Side-chain changes in a nanobody against a Eubacteriales endosialidase

The surface that this nanobody covered on its target, an endosialidase from Eubacteriales, consisted of several strands and two loop segments. The strands offered isoleucines, valines, small polar side chains and backbone groups available for hydrogen bonding, while both loops carried acidic residues. All structures and binding outcomes described here came from computation, not from measurement.

Target sequence: MSIMYRRIKMSVINDLINIESDSLDFGNYELATKTKKDGIEYKGDIYKIKTFNEITKLEKNGMFVYESVPGTTVHGFRSSEEDVSFIVEGTETSSITLELEPETDYKIHIDDIYVGKNKTNLGGKLSISVDLEPGREVKVDVRKAFD

Starting nanobody sequence: QVQLQESGGGLVQPGSSLRLSCAASGFTFSRRAMHWVRQAPGKGPEWVSIIFSRGGITNYATSVKGRFSISRDNPSKTLYLQMNSLRPEDSAVYYCARGSVAIGGEPDGLNAFKYRGQGTQVTVSS

Co-folded model of the target and the binder:
């Protein structure tokens, strides 16, 4: 790892959440204690982030939209009516749970490779085990299945 | 290089127990969730269980919950599956696996698990 790369700490979000024009970056798994930031306005919704080495959790209007155990850092988090995509980093395998449409089938791609599908529960939750290693980004794409 | 080697399969009668083992090498075992996946003849692969890195968080397919118990020993880099009250429908090749998948979902064949072993055969018949 280059000296420039280490100085910048490019993987974690030091301000806990950054707003981009069409996406969110959030999470700092390097923190030793749970740290939060709330009241974040983005595209008409109010966000709250809670993050540290044991969890990263994003809420939208008081409703959970992303949770990882242990903590992660997320780049380019985007959602639409039909899909959710993001890039995630962390130090070990994380369980990532998303809030989606209830009782709906979704197809999952990891680094653009189709890895399977699953159906959300009555609460709209879908959990993914994502195999994370230090220094490696993993792209996750979760798309509603129409057939 | 990543290597996974399953053992402990066999031919047993219904109601029997078996314990599968998986020896892991070539990666930081203590930082990886590990899976058991099985495949019976003429069927697609079926995810069975996951255990996360620290050994405290587990999950199981509905078909095996209450009968199977996943465990790991991080110092010896070994994954286990204790299978109790075995039924004929548990007959399959069992694979130890590492990869990114939906928990409790339908994996896209065995290739959805980037790393897996050769498998160990479990046959439950009277």
């Amino acid at each position: 790892m280059s000296i420039m790369y280490r100085r910048i700490k490019m993987s974690v979000i030091n301000d806990l959440i950054n707003i981009e024009s069409d996406s969110l970056d959030f999470g700092n798994y390097e923190l030793a204690t749970k740290t939060k930031k709330d009241g974040i306005e983005y595209k008409g919704d109010i966000y709250k982030i809670k993050t540290f080495n044991e969890i990263t959790k994003l809420e939208k209007n008081g409703m959970f939209v992303y949770e990882s155990v242990p903590g992660t850092t997320v780049h380019g988090f985007r959602s639409s009516e039909e899909d959710v995509s993001f890039i995630v980093e962390g130090t070990e395998t994380s369980s990532i749970t998303l809030e989606l449409e209830p009782e709906t089938d979704y197809k999952i791609h990891i680094d653009d490779i189709y890895v399977g599908k699953n159906k959300t529960n009555l609460g709209g939750k879908l959990s993914i085990s994502v195999d994370l290693e230090p220094g490696r980004e993993v792209k996750v794409d979760v798309r509603k299945a129409f057939d | 290089q990543v290597q996974l080697q399953e053992s402990g399969g066999g031919l047993v009668q219904p109601g029997s127990s078996l314990r599968l083992s998986c020896a892991a090498s070539g990666f930081t075992f203590s930082r990886r969730a590990m899976h058991w996946v099985r495949q019976a003849p003429g069927k697609g692969p079926e995810w069975v269980s996951i255990i996360f890195s620290r050994g405290g968080i587990t999950n199981y397919a509905t078909s095996v919950k209450g009968r199977f118990s996943i465990s790991r020993d991080n110092p010896s880099k070994t994954l286990y599956l204790q299978m109790n009250s075995l039924r004929p429908e548990d007959s399959a090749v069992y694979y130890c696996a590492r990869g990114s998948v939906a928990i409790g979902g339908e994996p896209d064949g065995l290739n959805a698990f980037k790393y897996r072993g050769q498998g160990t055969q479990v046959t439950v018949s009277s």

Residues were numbered sequentially along each chain, without an antibody numbering scheme. The binder's first two recognition loops, CDR1 and CDR2, lay against target Glu92 to Ser95. Its CDR3 ran along target Tyr114 to Asn118 and Ser127 to Ser129, and binder Arg32 and Arg98 met the target loop from Asp131 to Glu133. Each design was made by mutating the working design, the best nanobody up to that point, and was compared with it.

Design 1. The mutation S53G removed a CDR2 side chain that had formed a hydrogen bond with target Glu92. The calculation favored the change, and it entered the working design. Gly53 had no steady contact with the target, so the contacts did not explain the gain. Glycine may have let the loop adopt a more comfortable backbone shape.

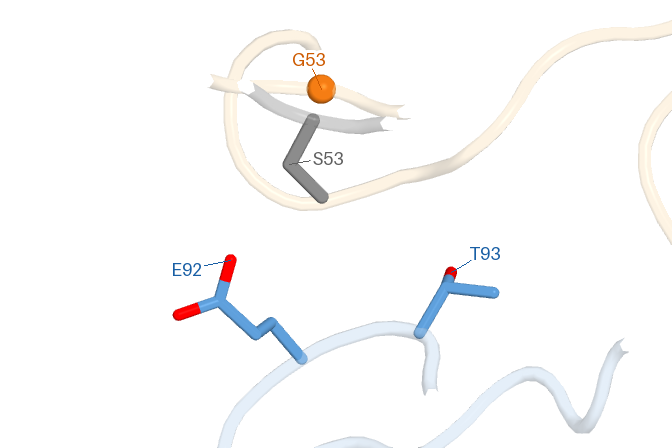
S53G beside target Glu92 and Thr93, with the old side chain in gray, the new residue in orange and target residues in blue. The close-ups each come from a single predicted structure, whose polar contacts are dashed; a bond that most other predictions lack is treated as absent in the text.

Design 2. R32L, F52N and R98K were made together. Both arginines had formed salt bridges with target Asp131 and contacted Glu133, and Arg32 had also bonded to the Leu132 backbone. Phe52 had rested on target Thr93 and Ser95. This design was expected to be a far weaker binder and was set aside. Leu32 lay against Asp131 without offering a charge, Lys98 only grazed it, and Asn52 found no lasting partner. Losing both charge pairing and aromatic packing was the likely cause, though no single mutation could be blamed.

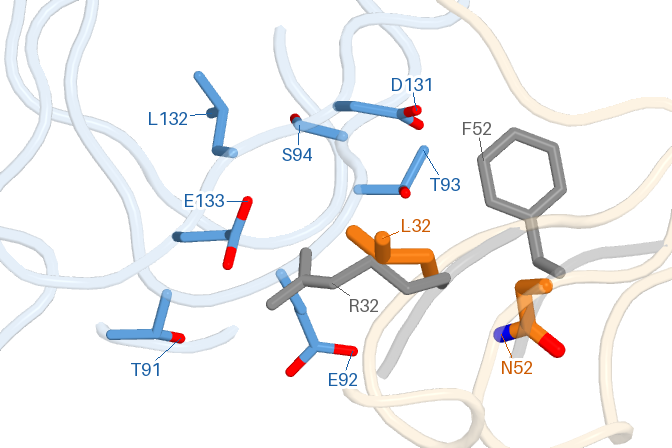
R32L and F52N with target Thr91 to Ser94 and Asp131 to Glu133.

Design 3. This design combined R32Y, R54K and S100L. Arg32 had engaged target Asp131 to Glu133, Arg54 had only brushed target Glu92, and Ser100 had sat against target Ile110 while bonding to the Asp131 backbone. The set was predicted to be very damaging and was dropped. Tyr32 touched Asp131 and hydrogen bonded to Glu133 but could form no salt bridge, and Lys54 stayed marginal. Leu100 traded the serine's contacts for a backbone hydrogen bond to target Ser129. Binder Arg98 also lost its salt bridge to Glu133, suggesting that the mutations jointly loosened the hold on this acidic loop.

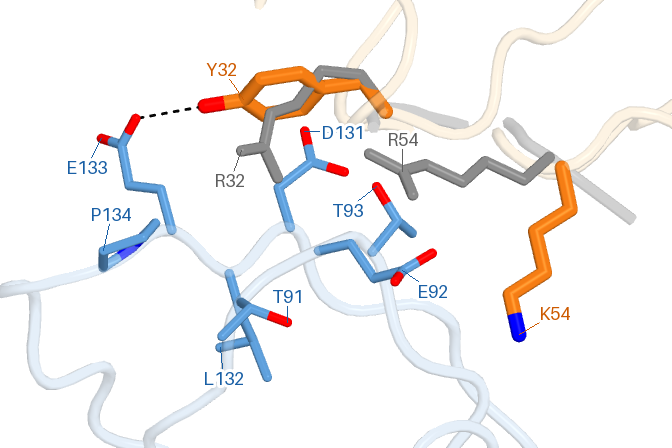
R32Y and R54K with target Thr91 to Thr93 and Asp131 to Pro134.

Design 4. A112M lengthened a CDR3 side chain that had rested on target Val115. By the model, the result was less likely to bind, and alanine stayed. Met112 still touched Val115, but binder Asp108 no longer packed against that valine. The longer side chain may have crowded its neighbor without gaining a new partner.

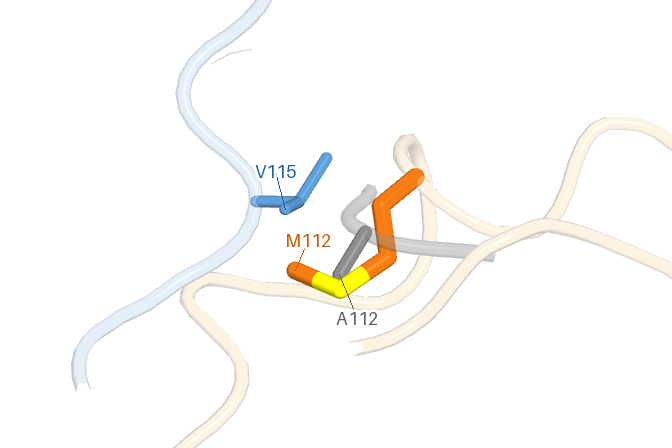
A112M next to target Val115.

Design 5. D108W replaced an aspartate that had lain against target Tyr114 and Val115 and shared a backbone hydrogen bond with the valine. It was predicted to be harmful and was not kept. Tryptophan made no stable target contact, and binder Ala102 and Glu106 lost their packing on target Asn118 and Lys117, respectively. The bulky ring probably shifted this stretch of CDR3, a cost that a new salt bridge from binder Arg32 to target Glu133 did not offset.

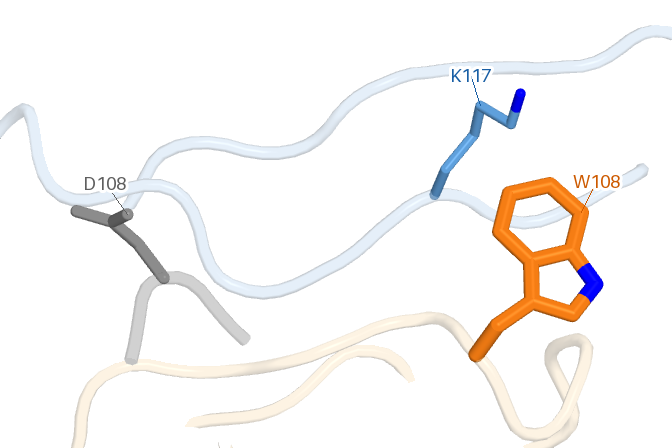
D108W near target Lys117, with the old binder laid onto the new pose.

Design 6. V101Y altered a residue whose backbone had been hydrogen bonded to that of target Ser129. The calculation strongly disfavored it, so valine remained. Tyr101 reached target Ile110 and Val115, but the backbone bond disappeared, as did the packing of binder Asp108 on Val115. Fitting the ring apparently pulled the main chain out of alignment, and the added hydrophobic contact was a poor exchange.

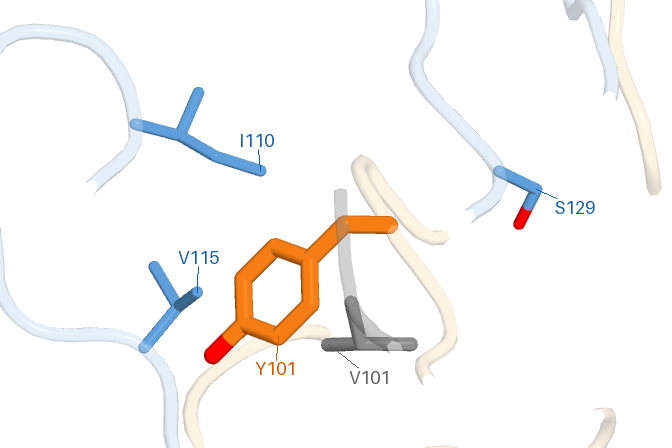
V101Y among target Ile110, Val115 and Ser129.

Design 7. S100V put a branched, nonpolar side chain in place of the serine that had touched target Ile110 and bonded to the Asp131 backbone. The design was expected to be a weaker binder and was discarded. Val100 merely skimmed target Ser129, and binder Arg98 lost its packing on Asp131 and its salt bridge to target Glu133. Other contacts rearranged too, with binder Val101 settling on target Ile110 and Val115. The serine hydroxyl, which valine lacks, had probably helped to position the start of CDR3.

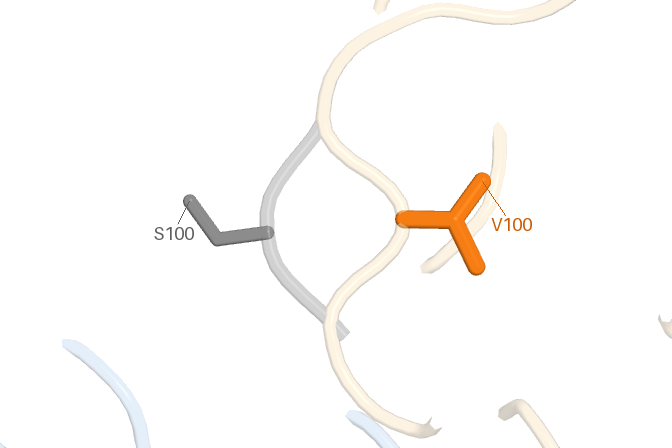
S100V with the old binder laid onto the new pose and no target residue close enough to draw.

Design 8. S100R exchanged the same serine, with its contacts to target Ile110 and Asp131, for a long, positively charged residue. This was predicted to be highly damaging, and serine was retained. Arg100 still touched Ile110 and bonded to Asp131 through its own backbone, but made no salt bridge. Binder Phe52 lost its packing on target Thr93, and binder Arg98 its packing on Asp131. Taken with the valine result, this suggested that the site suited a small polar residue, despite the acidic groups nearby.

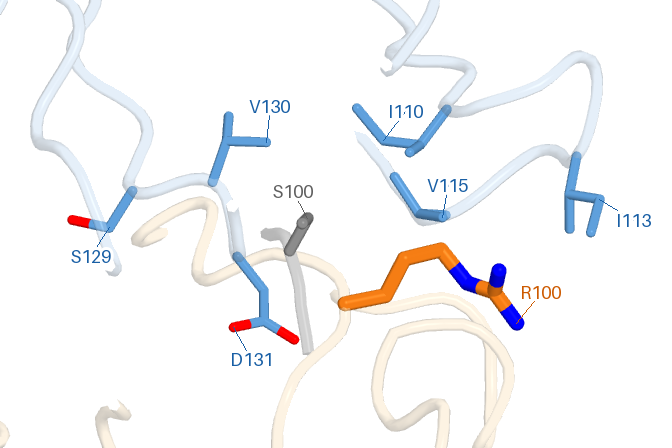
S100R with target Ile110, Ile113, Val115 and Ser129 to Asp131.

Design 9. I103W enlarged a residue that had lain across target Ser127, Ile128 and Ser129, with backbone hydrogen bonds to Ser127 and Asn118. The model rated this design less likely to bind, and it went no further. Trp103 touched target Ser95 and Ser127 and kept the Asn118 bond, but lost the Ser127 bond and the contacts with Ile128 and Ser129. Binder Arg98 also gave up its salt bridge to target Glu133. Isoleucine seemed to fit along this strand better than the broad ring did.

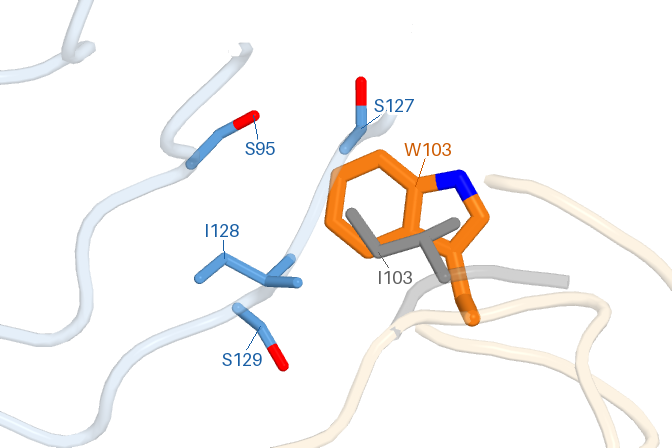
I103W against target Ser95 and Ser127 to Ser129.

Design 10. P107L replaced a CDR3 proline that had made only glancing contact with target Val115 and Gly116. The mutation was predicted to be advantageous and joined S53G in the working design. Leucine touched those residues just as lightly, while binder Ala102 gained packing on target Ile108 and binder Asp108 lost its packing on Val115. Any benefit was probably indirect, through a small adjustment of the loop.

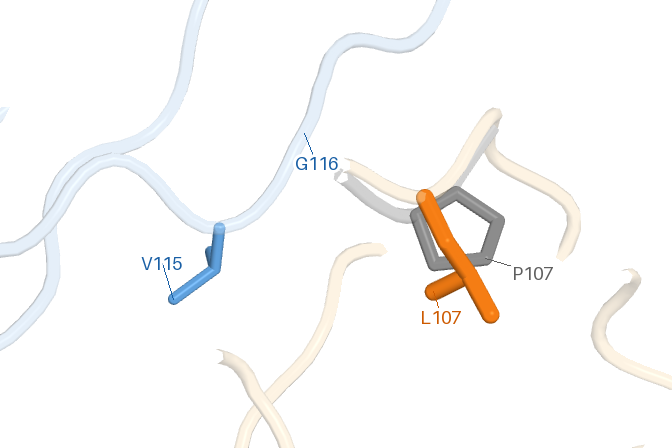
P107L beside target Val115 and Gly116.

Design 11. G105E added an acidic side chain where glycine had lightly touched target Lys117 and Asn118. A much weaker binder was predicted, and glycine stayed. Glu105 did not pair with the lysine or hold any other target contact. Binder Ala102 came away from Asn118, and binder Asp108 lost its backbone bond to target Val115. Glycine may have allowed a turn that glutamate could not easily adopt.

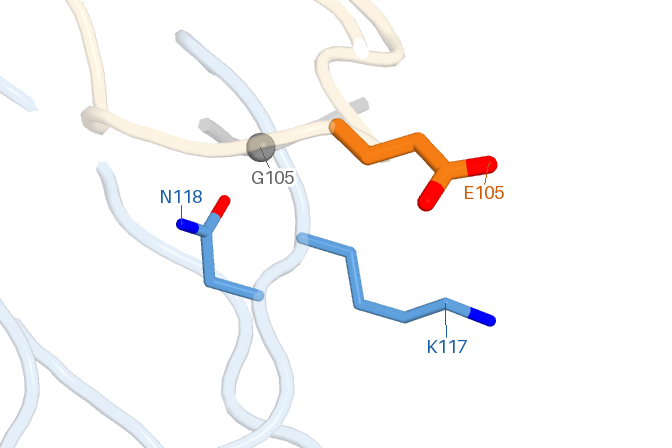
G105E near target Lys117 and Asn118.

Design 12. A33G, M34I and I57K were introduced together. Ala33 had rested on target Thr93 and bonded to it through the binder backbone, whereas Met34 and Ile57 had no steady target contacts. The combination was predicted to be helpful, and all three were carried forward. Gly33 kept the hydrogen bond, Ile34 stayed off the target, and Lys57 grazed target Ser95. Binder Arg32 and Phe52 gained packing on target Glu92 and Ser94, respectively, although binder Arg98 lost its packing on target Asp131. CDR1 and CDR2 may have settled closer, but the gain could not be assigned to one mutation.

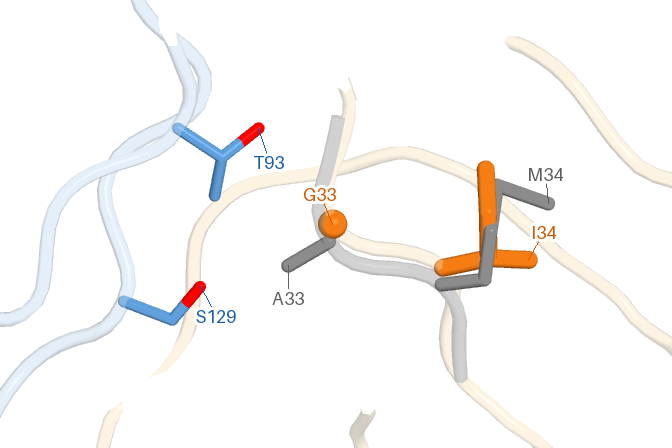
A33G and M34I with target Thr93 and Ser129.

Design 13. R31L removed the charge from a CDR1 residue that had leaned on target Glu92 and shared a backbone hydrogen bond with Thr93. It was predicted to be tolerated, with no clear gain, so the working design kept arginine. Leu31 preserved both contacts, which suggested that neither depended on a positive charge.

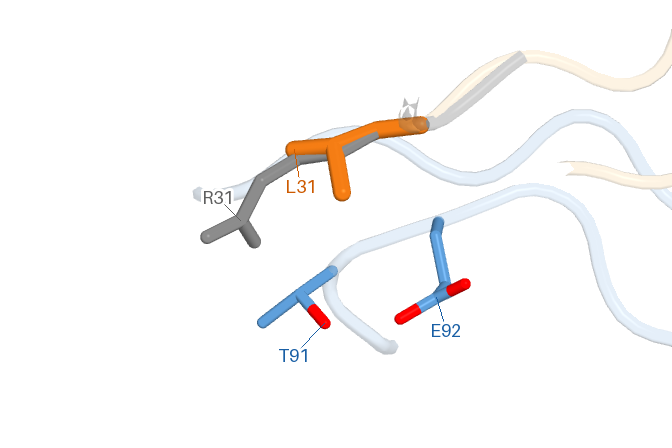
R31L beside target Thr91 and Glu92.

Design 14. E106S shortened a residue that had lain against target Lys117, with a hydrogen bond joining their backbones. Predicted binding was about the same, and the mutation was not adopted. Ser106 kept that bond and replaced the packing with a side-chain hydrogen bond to the lysine's backbone. The main-chain pairing seemed to matter more here than the opposite charges.

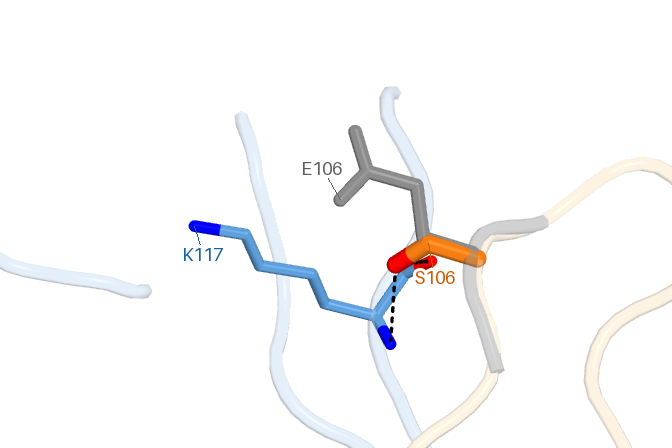
E106S next to target Lys117.

Design 15. G104K placed a lysine where glycine had just reached target Asn118. The calculation found it harmless but no better, leaving the working design unchanged. Lys104 made the same faint contact, and binder Ala102 lost its packing on target Ile108. This position apparently had room for a long side chain.

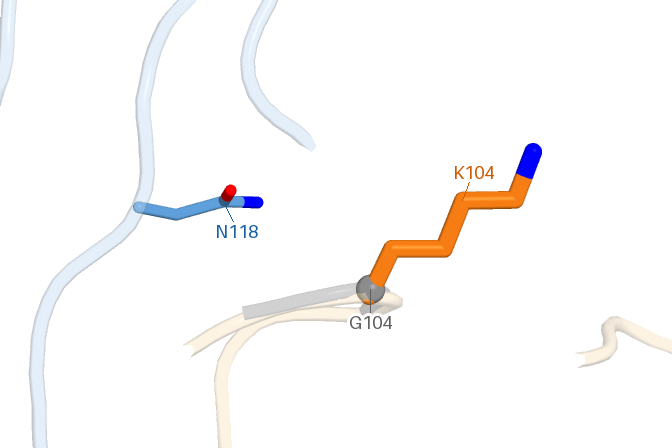
G104K near target Asn118.

Design 16. L107P restored proline where leucine had skimmed target Val115 and Gly116. By the model, this design was about as likely to bind, and leucine was kept. Proline made the same light contacts, while binder Ala102 lost its packing on target Ile108. The advantage of leucine in design 10 may therefore have depended on the surrounding sequence, or partly reflected variation between predictions.

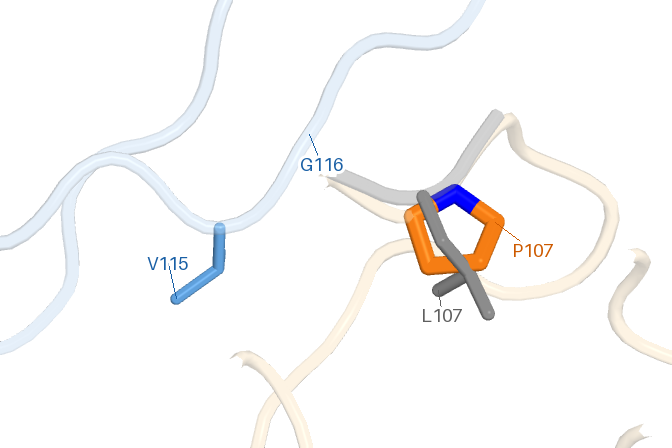
L107P beside target Val115 and Gly116.

Design 17. G33N, S100V and V101S were combined. Gly33 and Val101 had formed backbone hydrogen bonds to target Thr93 and Ser129, respectively, and Ser100 had contacted target Ile110 and Asp131. The design was heavily disfavored by the calculation and was not carried forward. The model could not place the binder reliably, so no new contacts could be described. S100V had been unfavorable alone and plausibly contributed, but the roles of the other mutations remained unknown.

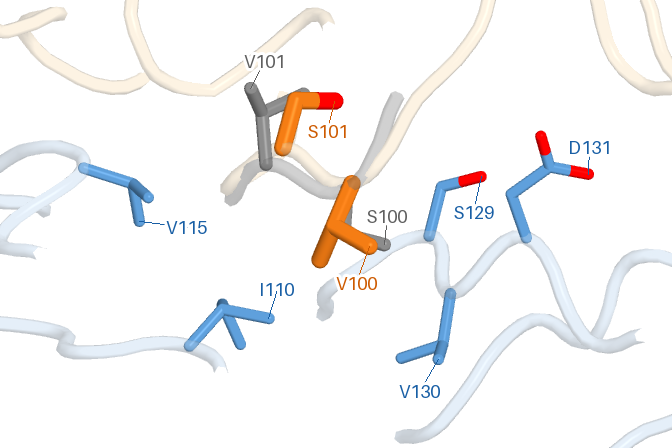
S100V and V101S with target Ile110, Val115 and Ser129 to Asp131.

The best of the series was design 12, which differed from the start by A33G, M34I, S53G, I57K and P107L. It was expected to be a far stronger binder than the starting nanobody, and its interface was modelled with confidence.

Final sequence: QVQLQESGGGLVQPGSSLRLSCAASGFTFSRRGIHWVRQAPGKGPEWVSIIFGRGGKTNYATSVKGRFSISRDNPSKTLYLQMNSLRPEDSAVYYCARGSVAIGGELDGLNAFKYRGQGTQVTVSS

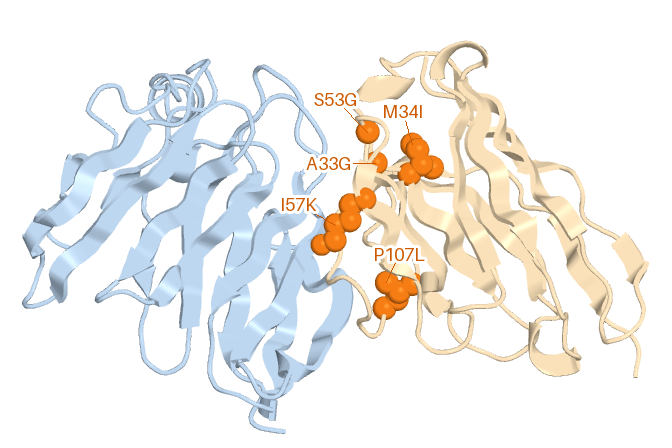
The whole final complex, with the target in pale blue, the binder in pale orange and side chains that differ from the start as orange spheres.

Overall, the predictions favored a binder that met the target's acidic loops with arginines and its strands with backbone hydrogen bonds. In the best design, binder Arg32 and Arg98 paired with target Asp131, Arg98 also with Glu133, and Arg54 with Glu92, while the ring of binder Phe52 covered target Thr93 to Ser95 and Ser129. These residues were mutated only in groups, so their separate contributions remained uncertain. In CDR3, the model preferred a small hydroxyl side chain at Ser100, aliphatic residues at Val101 and Ile103, glycine at 105, and the compact Asp108 and Ala112 against target Val115. It also favored glycine at binder position 53, while positions 31, 104 and 106 accepted the alternatives tried and 107 took leucine or proline in the final sequence. The predictions argued against adding bulk at binder positions 100, 101, 103, 105, 108 and 112, and against giving up backbone pairing or salt bridges for extra hydrophobic contact.